Scientist: The target is a Knr4/Smi1-like domain-containing protein from Paenibacillus. The site spans several helices, the adjoining strands and loops, and a stretch near the end of the chain. The binder is an antibody Fv.

The target sequence is: MSNMQIENIQKYYGIVFPHEYLEFQREAGGKAFDVIEYGDVIDWEIRFSILDDQFIENNINMVDDVNPDPRRIIPFAWSVSSGNNYFLDYRKNSESPAVLVMDHEEAMVREDAESESETPEQAQQLLEENVREIAANFNAFIACLKARSSNPVE

The starting Fv is: VH: QVQLVQSGAEVKKPGSSVKVSCKASGGSFKFMIIHWVRQAPGQGLEWMGEIVIILDSADYNQRFKGRVTITADESTSTAYMELSSLRSEDTAVYYCARFSSSYDDDYRHIWGQGTLVTVSS VL: DIVMTQTPLSLSVTPGQPASISCRSSQSLLYKIRHTLLHWYLQKPGQSPQLLIYEASNRASGVPDRFSGSGSGTDFTLKISRVEAEDVGVYYCMQNLDLVLTFGQGTKLEIK

Folding the sequences together gives this model.
């Protein structure tokens, strides 16, 4: 695990990644998973973002326009199939961030949220609707994952 | 530093099974993904399958459908590959490996030393 | 499955001379715009494979700088600027983009 790249990301956001996320990412970051909620597959072929020197710039370019709080809601995975993004939300618990999911096709960009609102508070509420909590922390999110199989159910 | 140490060479008869072990040390076993790759004499490398340990989820190359079982025991930090209904063409060196993602200093693909399985009458 | 095709399958090189090995994939190995999930291994005689190059162009730790990788999409090249006696073995490309991992057929490098 490269401490320099991870330390730079953590310093930029003012966060500490969960230990479980770093260990899982180190071993499984290049693999794809399906997401299970209440026994149903709700998303397909998610992959973890690579923790390298492009991580921050990619987040800025790809999701900040739809992210309700880009400094504290940190993208860490996305679906190759659906385009959905998954985030660590540090706003309520900096030591155990929740996991949020964003429906990419339904997400409203900040400019549109502002143009449809009379107040900044209304615009922010529209942006908050872009995301929902899928797990209370990263360990709980691992329980939502299923490894993809090369042998699909017949 | 992670190491993978495999069980010793085996000689088997056609129709029997072999179970090769792969003991990991120096890392957090439950977060590992252990791959199995074989190499017949004078031939190339063939991926057999993998196990995502924390999910207890194995996946297999279709070419081995029904004959390969990959398991893990967290208490001993050991992964296993069992190949059943052995044939002479299953004579090969069997490797376990990690293909972890990395950042510069930590990017490592670690292979076990290999286990020769010879299938003959 | 993603088919990996290496050329040549055998290479005989005078010590000190360059060598070049090509690997072609049946589909793009580009992951998330800028990560190419193509890797190169060397298997020396009697040994397990060892990583040389990861993600097309990055040298693994401890690999001499005479080894370099290049390419993108479906076409990749491993180069050895000056072949040494310790470079003898079989070279493999491998992809881990797909659920099924696949290797090239291998390129045997010998000293003539």
């Amino acid at each position: 695990m490269s401490n320099m790249q991870i330390e730079n990301i953590q310093k930029y956001y003012g966060i500490v990644f969960p230990h479980e996320y770093l260990e899982f990412q180190r071993e499984a970051g290049g693999k794809a998973f399906d997401v299970i909620e209440y026994g149903d597959v709700i998303d397909w072929e998610i992959r973890f973002s690579i923790l390298d020197d492009q991580f921050i710039e990619n987040n800025i370019n790809m999701v900040d326009d739809v992210n309700p709080d880009p400094r504290r809601i940190i993208p860490f995975a996305w679906s190759v199939s659906s385009g959905n993004n998954y985030f660590l939300d540090y706003r309520k618990n900096s030591e155990s961030p929740a996991v949020l999911v964003m429906d990419h096709e339904e997400a409203m960009v900040r400019e549109d949220a502002e143009s449809e609102s009379e107040t900044p508070e209304q615009a922010q509420q529209l942006l908050e609707e872009n995301v929902r909590e899928i797990a209370a922390n990263f360990n709980a999110f691992i329980a939502c994952l299923k490894a993809r199989s090369s042998n699909p159910v017949e | 530093q992670v190491q993978l140490v495999q069980s010793g060479a085996e000689v088997k008869k056609p129709g029997s099974s072999v179970k090769v072990s792969c003991k990991a040390s120096g890392g957090s076993f439950k977060f590992m993904i252990i791959h199995w790759v074989r190499q017949a004499p004078g031939q190339g490398l063939e991926w057999m399958g993998e196990i995502v340990i924390i999910l207890d989820s194995a996946d297999y190359n279709q070419r081995f459908k029904g004959r390969v079982t990959i398991t893990a025991d967290e208490s001993t930090s050991t992964a296993y590959m069992e190949l059943s209904s052995l044939r002479s063409e299953d004579t090969a060196v069997y490797y376990c490996a990690r293909f972890s993602s990395s950042y510069d200093d930590d990017y490592r693909h670690i292979w076990g030393q290999g286990t020769l399985v010879t299938v003959s009458s | 499955d993603i088919v990996m095709t290496q050329t040549p399958l055998s290479l005989s090189v005078t010590p000190g001379q360059p060598a070049s090995i090509s690997c072609r994939s049946s589909q793009s190995l580009l992951y998330k715009i800028r990560h190419t999930l193509l890797h190169w291994y060397l298997q020396k005689p009697g040994q397990s494979p060892q990583l040389l190059i990861y993600e097309a162009s990055n040298r693994a730790s401890g690999v001499p700088d005479r080894f370099s990788g290049s390419g993108s999409g479906t076409d990749f090249t491993l180069k050895i600027s000056r072949v040494e006696a310790e470079d003898v073995g079989v070279y493999y490309c491998m992809q881990n983009l797909d659920l099924v991992l696949t290797f090239g057929q291998g390129t045997k490098l010998e000293i003539k």

Colleague: All structures and binding effects here are computed, and only experiments could confirm them. H: and L: mark the antibody's heavy and light chains, and target residues have no prefix. Numbering is sequential along each chain rather than by an antibody scheme. Each design is built on and compared with the template, the best design so far.

Scientist: H:F31K with H:D106I: keep or toss, binding-wise?

Colleague: Toss; predicted binding worsens. In CDR-H1, H:F31 rests against E20, E23 and F24 on a target helix, while H:D106 in CDR-H3 has no stable partner. The variant cannot be placed reliably on the target. Losing the aromatic ring may be the cost, but the two mutations cannot be separated.

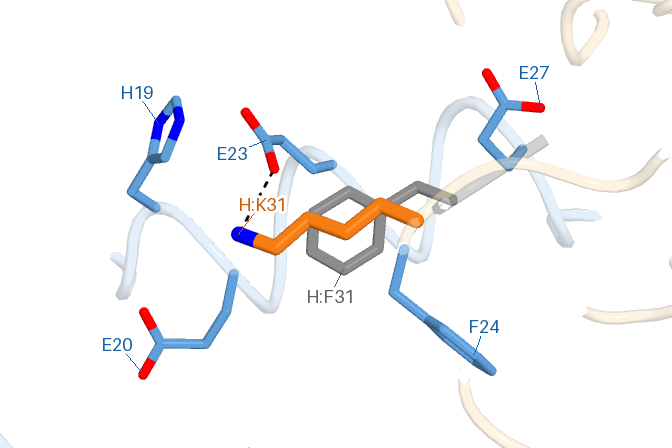
H:F31K is shown near E20, E23 and F24, with the old side chain gray, the new one orange and target residues blue. Each close-up shows one of several predicted models, with close polar atoms joined by dashes; the text follows the consensus of the predictions, so the two can differ.

Scientist: H:S57E: good idea or bad idea for binding?

Colleague: Good idea; predicted affinity rises. The CDR-H2 serine only grazes A147. Glutamate packs against K146, forms a salt bridge with it and hydrogen-bonds to the A147 backbone. Its extra reach and negative charge seem to suit this loop. This becomes the template.

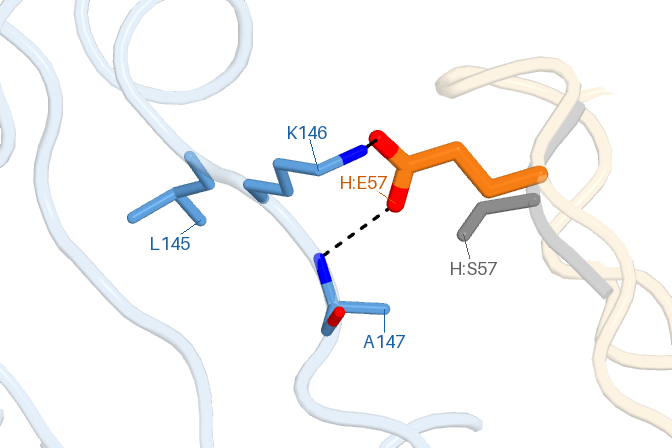
H:S57E is shown beside L145, K146 and A147.

Scientist: Does the variant with H:F31N and H:Y107M hold on to the target more tightly?

Colleague: Seemingly not; its modelled grip loosens greatly. H:Y107 in CDR-H3 has no consistent contact in this template, and the variant's placement is uncertain. Small, polar asparagine probably cannot replace the packing of H:F31 against the helix, though the methionine may contribute too.

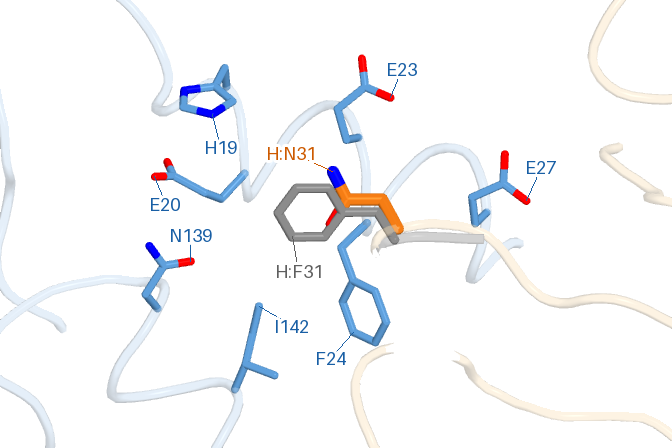
H:F31N is laid onto the template's pose near E20, E23 and F24.

Scientist: Evaluate H:S100D: better binder, worse binder, or equivalent?

Colleague: A far worse binder, by prediction. H:S100 in CDR-H3 hydrogen-bonds to E27. No trustworthy arrangement emerges for the aspartate, but replacing a hydroxyl donor with a negative charge beside a glutamate would plausibly turn attraction into repulsion.

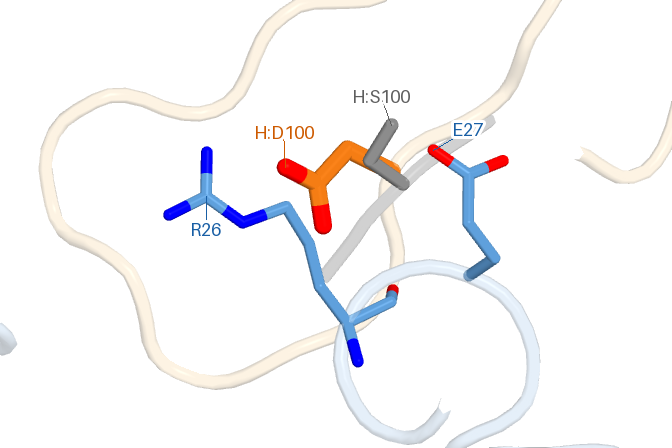
H:S100D is shown with R26 and E27.

Scientist: Is the H:I33H variant a poorer binder than the template?

Colleague: Yes, it is predicted to be much poorer. H:I33 in CDR-H1 lies against E27 and hydrogen-bonds to it through its own backbone. The new contacts are uncertain, so I can only infer that a flat, polar ring fits badly where the branched hydrophobic side chain sits.

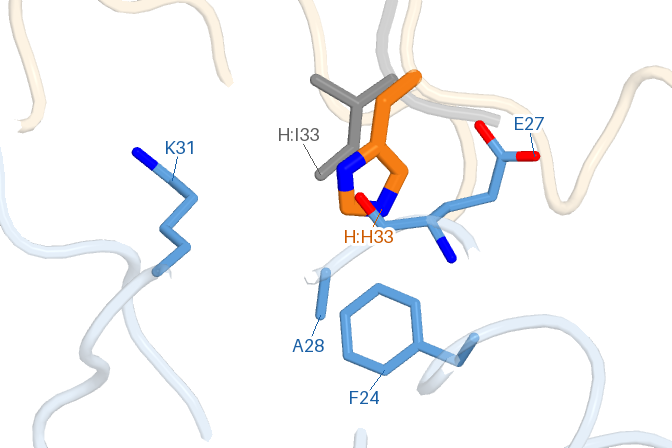
H:I33H is overlaid on the template's pose among F24, E27, A28 and K31.

Scientist: L:I33L: keep or toss?

Colleague: Either; computed binding is about the same. Neither side chain at this CDR-L1 position makes a lasting target contact, which fits the indifference to branching. The template keeps isoleucine.

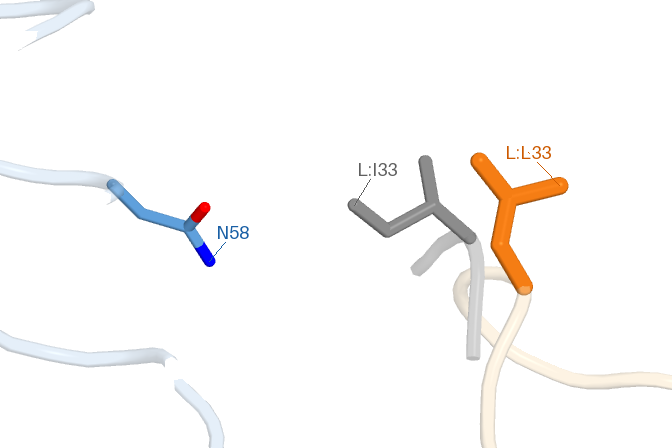
L:I33L is shown with N58.

Scientist: Is H:D59E a good or bad idea for binding?

Colleague: Bad idea; predicted binding drops. H:D59 in CDR-H2 sits against S149 and hydrogen-bonds to both the side chain and backbone of S150. The glutamate variant has no dependable pose. Since the charge is unchanged, the extra length probably upsets those short-range bonds.

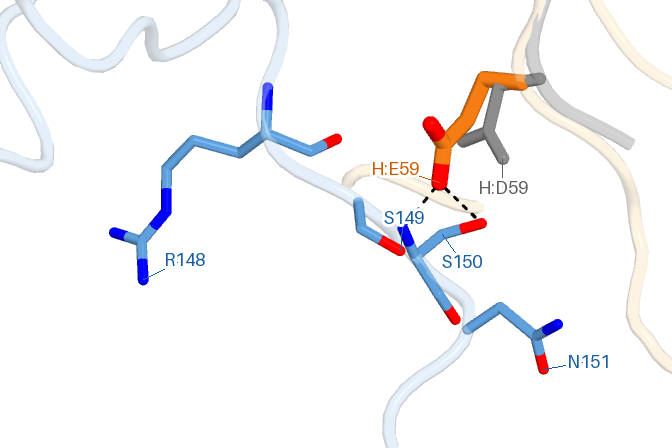
H:D59E is shown alongside R148, S149, S150 and N151.

Scientist: Does pairing L:R34Y with L:V100P give a tighter hold?

Colleague: Seemingly yes, a much tighter one in the prediction. In CDR-L1, L:R34 forms a salt bridge with D52 and touches Q54. Tyrosine gives up the bridge and lies against Q54 and N58, a helix surface that may suit a broad ring. In CDR-L3, proline only brushes S150, as valine does, but nearby L:L97 gains a backbone hydrogen bond to R47 and L:D98 a salt bridge with it. Proline may be shaping that loop, although neither mutation can take sole credit. Both enter the template.

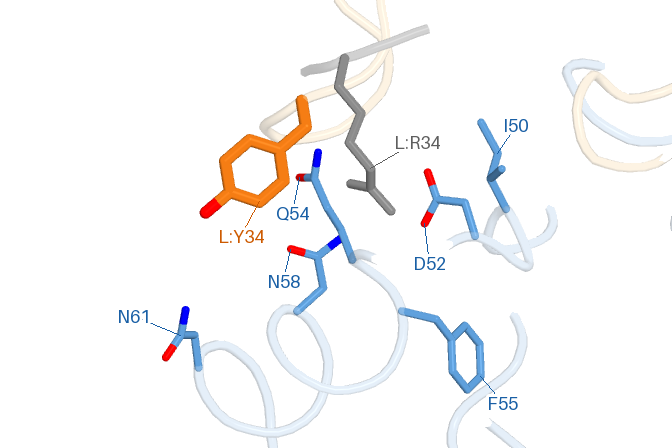
L:R34Y is shown near D52, Q54 and N58.

Scientist: How does L:L99Y rate: better, worse, or equivalent?

Colleague: Worse, as computed. This CDR-L3 leucine packs against S150. Tyrosine keeps that contact and reaches K31, but the L:D98 bridge to R47 and the L:Y31 contact with G30 disappear. The larger ring may disturb its neighbours.

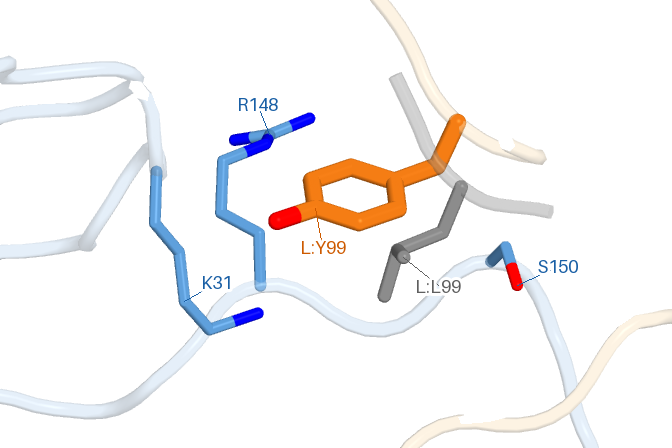
L:L99Y is shown with K31, R148 and S150.

Scientist: Does L:K32D make a poorer binder than the template?

Colleague: No, it is predicted to be far better. Both residues at this CDR-L1 position pack against W78, so the local contacts do not explain the gain. Elsewhere, H:F31 picks up E27, and H:V52 and H:L55 pick up A147, while some packing and the H:E57 salt bridge to K146 are lost. The charge reversal may reseat the Fv. This is the new template.

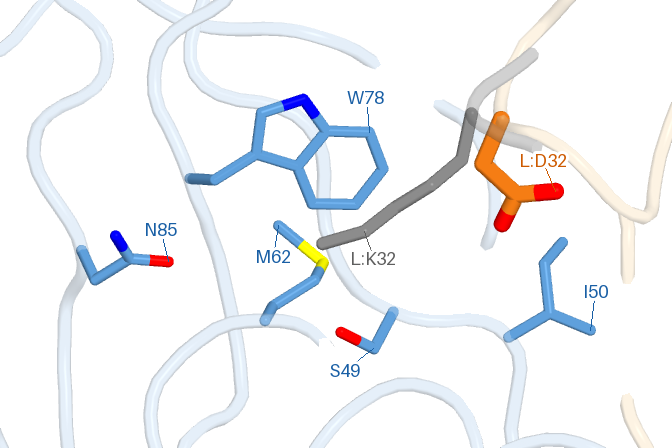
L:K32D is shown near I50, M62 and W78.

Scientist: H:F31K together with L:L37Q: keep or toss?

Colleague: Toss; modelled binding weakens. H:K31 forms a salt bridge with E23 and still touches E27, but lacks the ring's contacts with E20 and F24. In CDR-L1, L:Q37 skims G30 just as the leucine does. CDR-H3 also loses hydrogen bonds to the target backbone. A salt bridge seems a poor substitute for aromatic packing here, though the second mutation clouds that inference.

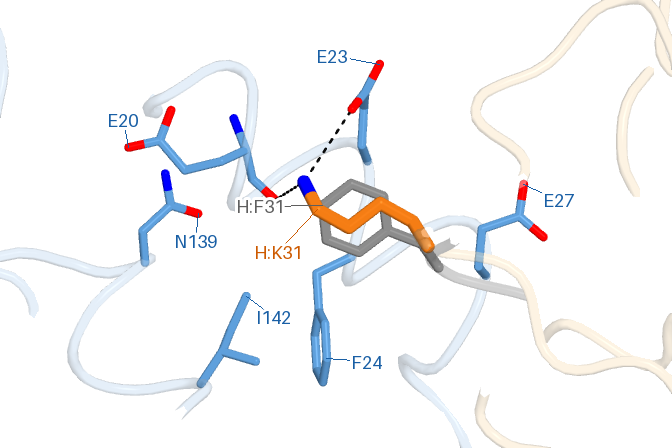
H:F31K is shown among E20, E23, F24 and E27.

Scientist: H:S28T: good idea or bad?

Colleague: Neither, really; predicted binding holds steady. Threonine retains a hydroxyl and this CDR-H1 position's hydrogen bond to E23. Its backbone bond to E27 and the H:Y107 contact with E27 drop out at no apparent cost. Serine stays.

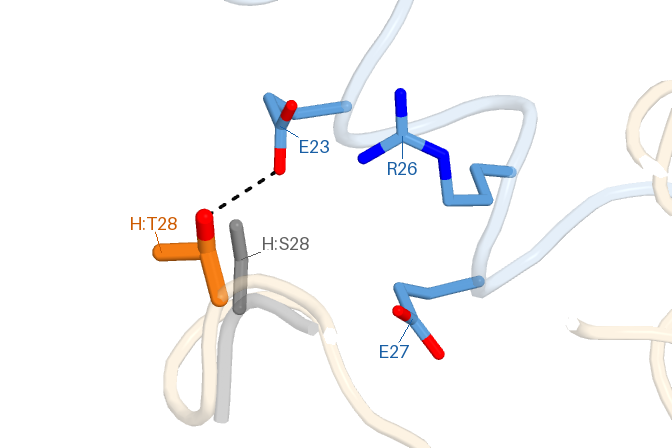
H:S28T is shown beside E23, R26 and E27.

Scientist: Does H:S28T combined with H:Y107H hold the target more tightly?

Colleague: Seemingly not; the computed grip stays similar. Here threonine keeps both of serine's bonds and adds one to R26. H:Y107 lies against R26 and E27 in the template, whereas the smaller histidine touches only R26. These changes may offset each other or simply matter little. The template stands.

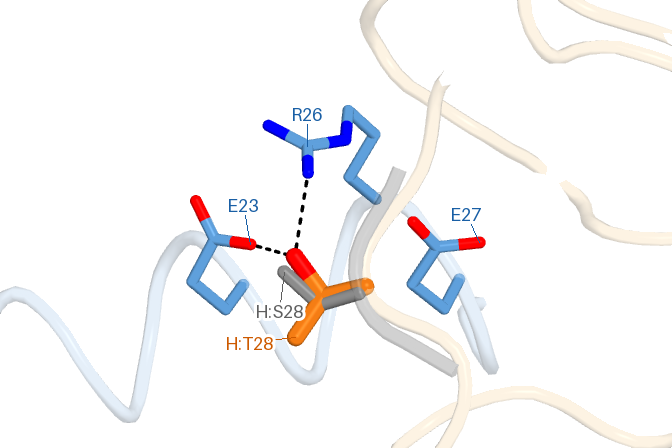
H:S28T, from the paired design, is shown with E23, R26 and E27.

Scientist: Evaluate L:H35M: better, worse, or equivalent?

Colleague: Much worse, by prediction. L:H35 in CDR-L1 packs against I50 and Q54 and hydrogen-bonds to D52. Methionine retains only I50, and its side chain cannot donate that bond. CDR-H1 also loses contacts while CDR-H2 gains some, suggesting that the histidine helps position the whole Fv.

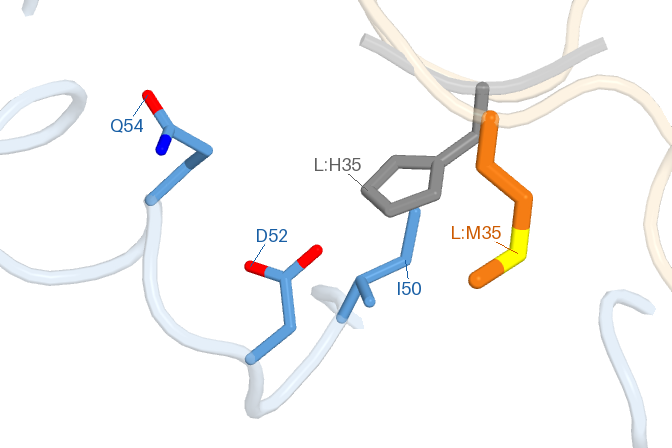
L:H35M is shown next to I50, D52 and Q54.

Scientist: Is the H:S100E variant a poorer binder than the template?

Colleague: Yes, it is expected to be poorer. In this template, serine hydrogen-bonds to the backbone of R26, E27 and G29. Glutamate loses those bonds and just rests against G30. As with aspartate, a larger acidic group seems unable to stand in for a small hydrogen-bond donor.

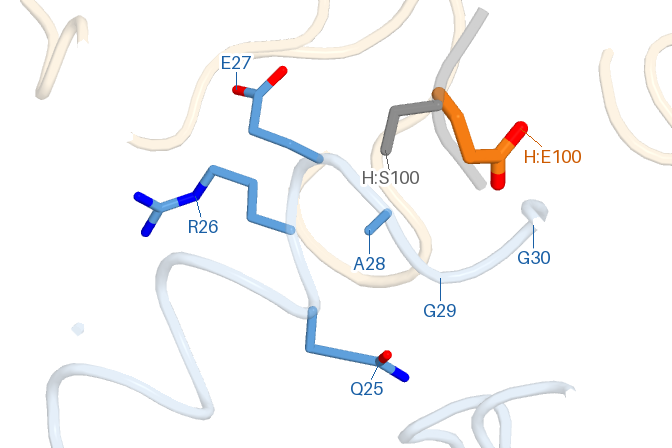
H:S100E is shown near R26, E27, G29 and G30.

Scientist: Which design comes out best overall?

Colleague: The one carrying H:S57E, L:K32D, L:R34Y and L:V100P, which is predicted to bind far better than the start.

Its sequence is: VH: QVQLVQSGAEVKKPGSSVKVSCKASGGSFKFMIIHWVRQAPGQGLEWMGEIVIILDEADYNQRFKGRVTITADESTSTAYMELSSLRSEDTAVYYCARFSSSYDDDYRHIWGQGTLVTVSS VL: DIVMTQTPLSLSVTPGQPASISCRSSQSLLYDIYHTLLHWYLQKPGQSPQLLIYEASNRASGVPDRFSGSGSGTDFTLKISRVEAEDVGVYYCMQNLDLPLTFGQGTKLEIK

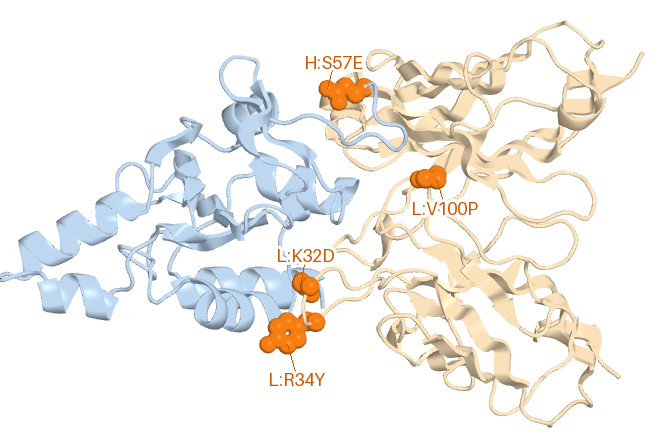
The final complex is shown with the target pale blue, the binder pale orange and side chains that differ from the start as orange spheres.

Scientist: What does this target want from a binder?

Colleague: Along the stretch from E20 to K31, the predictions favor hydrophobic packing from H:I33 and a small hydroxyl at H:S100, with salt bridges from H:R98 to E27 and H:E50 to K31 alongside. They probably favor the ring of H:F31 too, although it is never changed alone. At the loop from K146 to S150, they prefer acids of particular lengths: the longer H:E57 and the shorter H:D59.

On the light chain, they favor the hydrogen-bonding ring of L:H35 beside D52, L:D32 over lysine near W78, and L:Y34 together with L:P100. L:Y31 and H:Y103 supply broad aromatic contacts in the model, though no mutation tests them. Conservative changes at H:S28 and L:I33 make little difference. The predictions argue against acids at H:S100, histidine at H:I33, methionine at L:H35, extra length at H:D59, tyrosine at L:L99 and, less certainly, polar replacements for H:F31.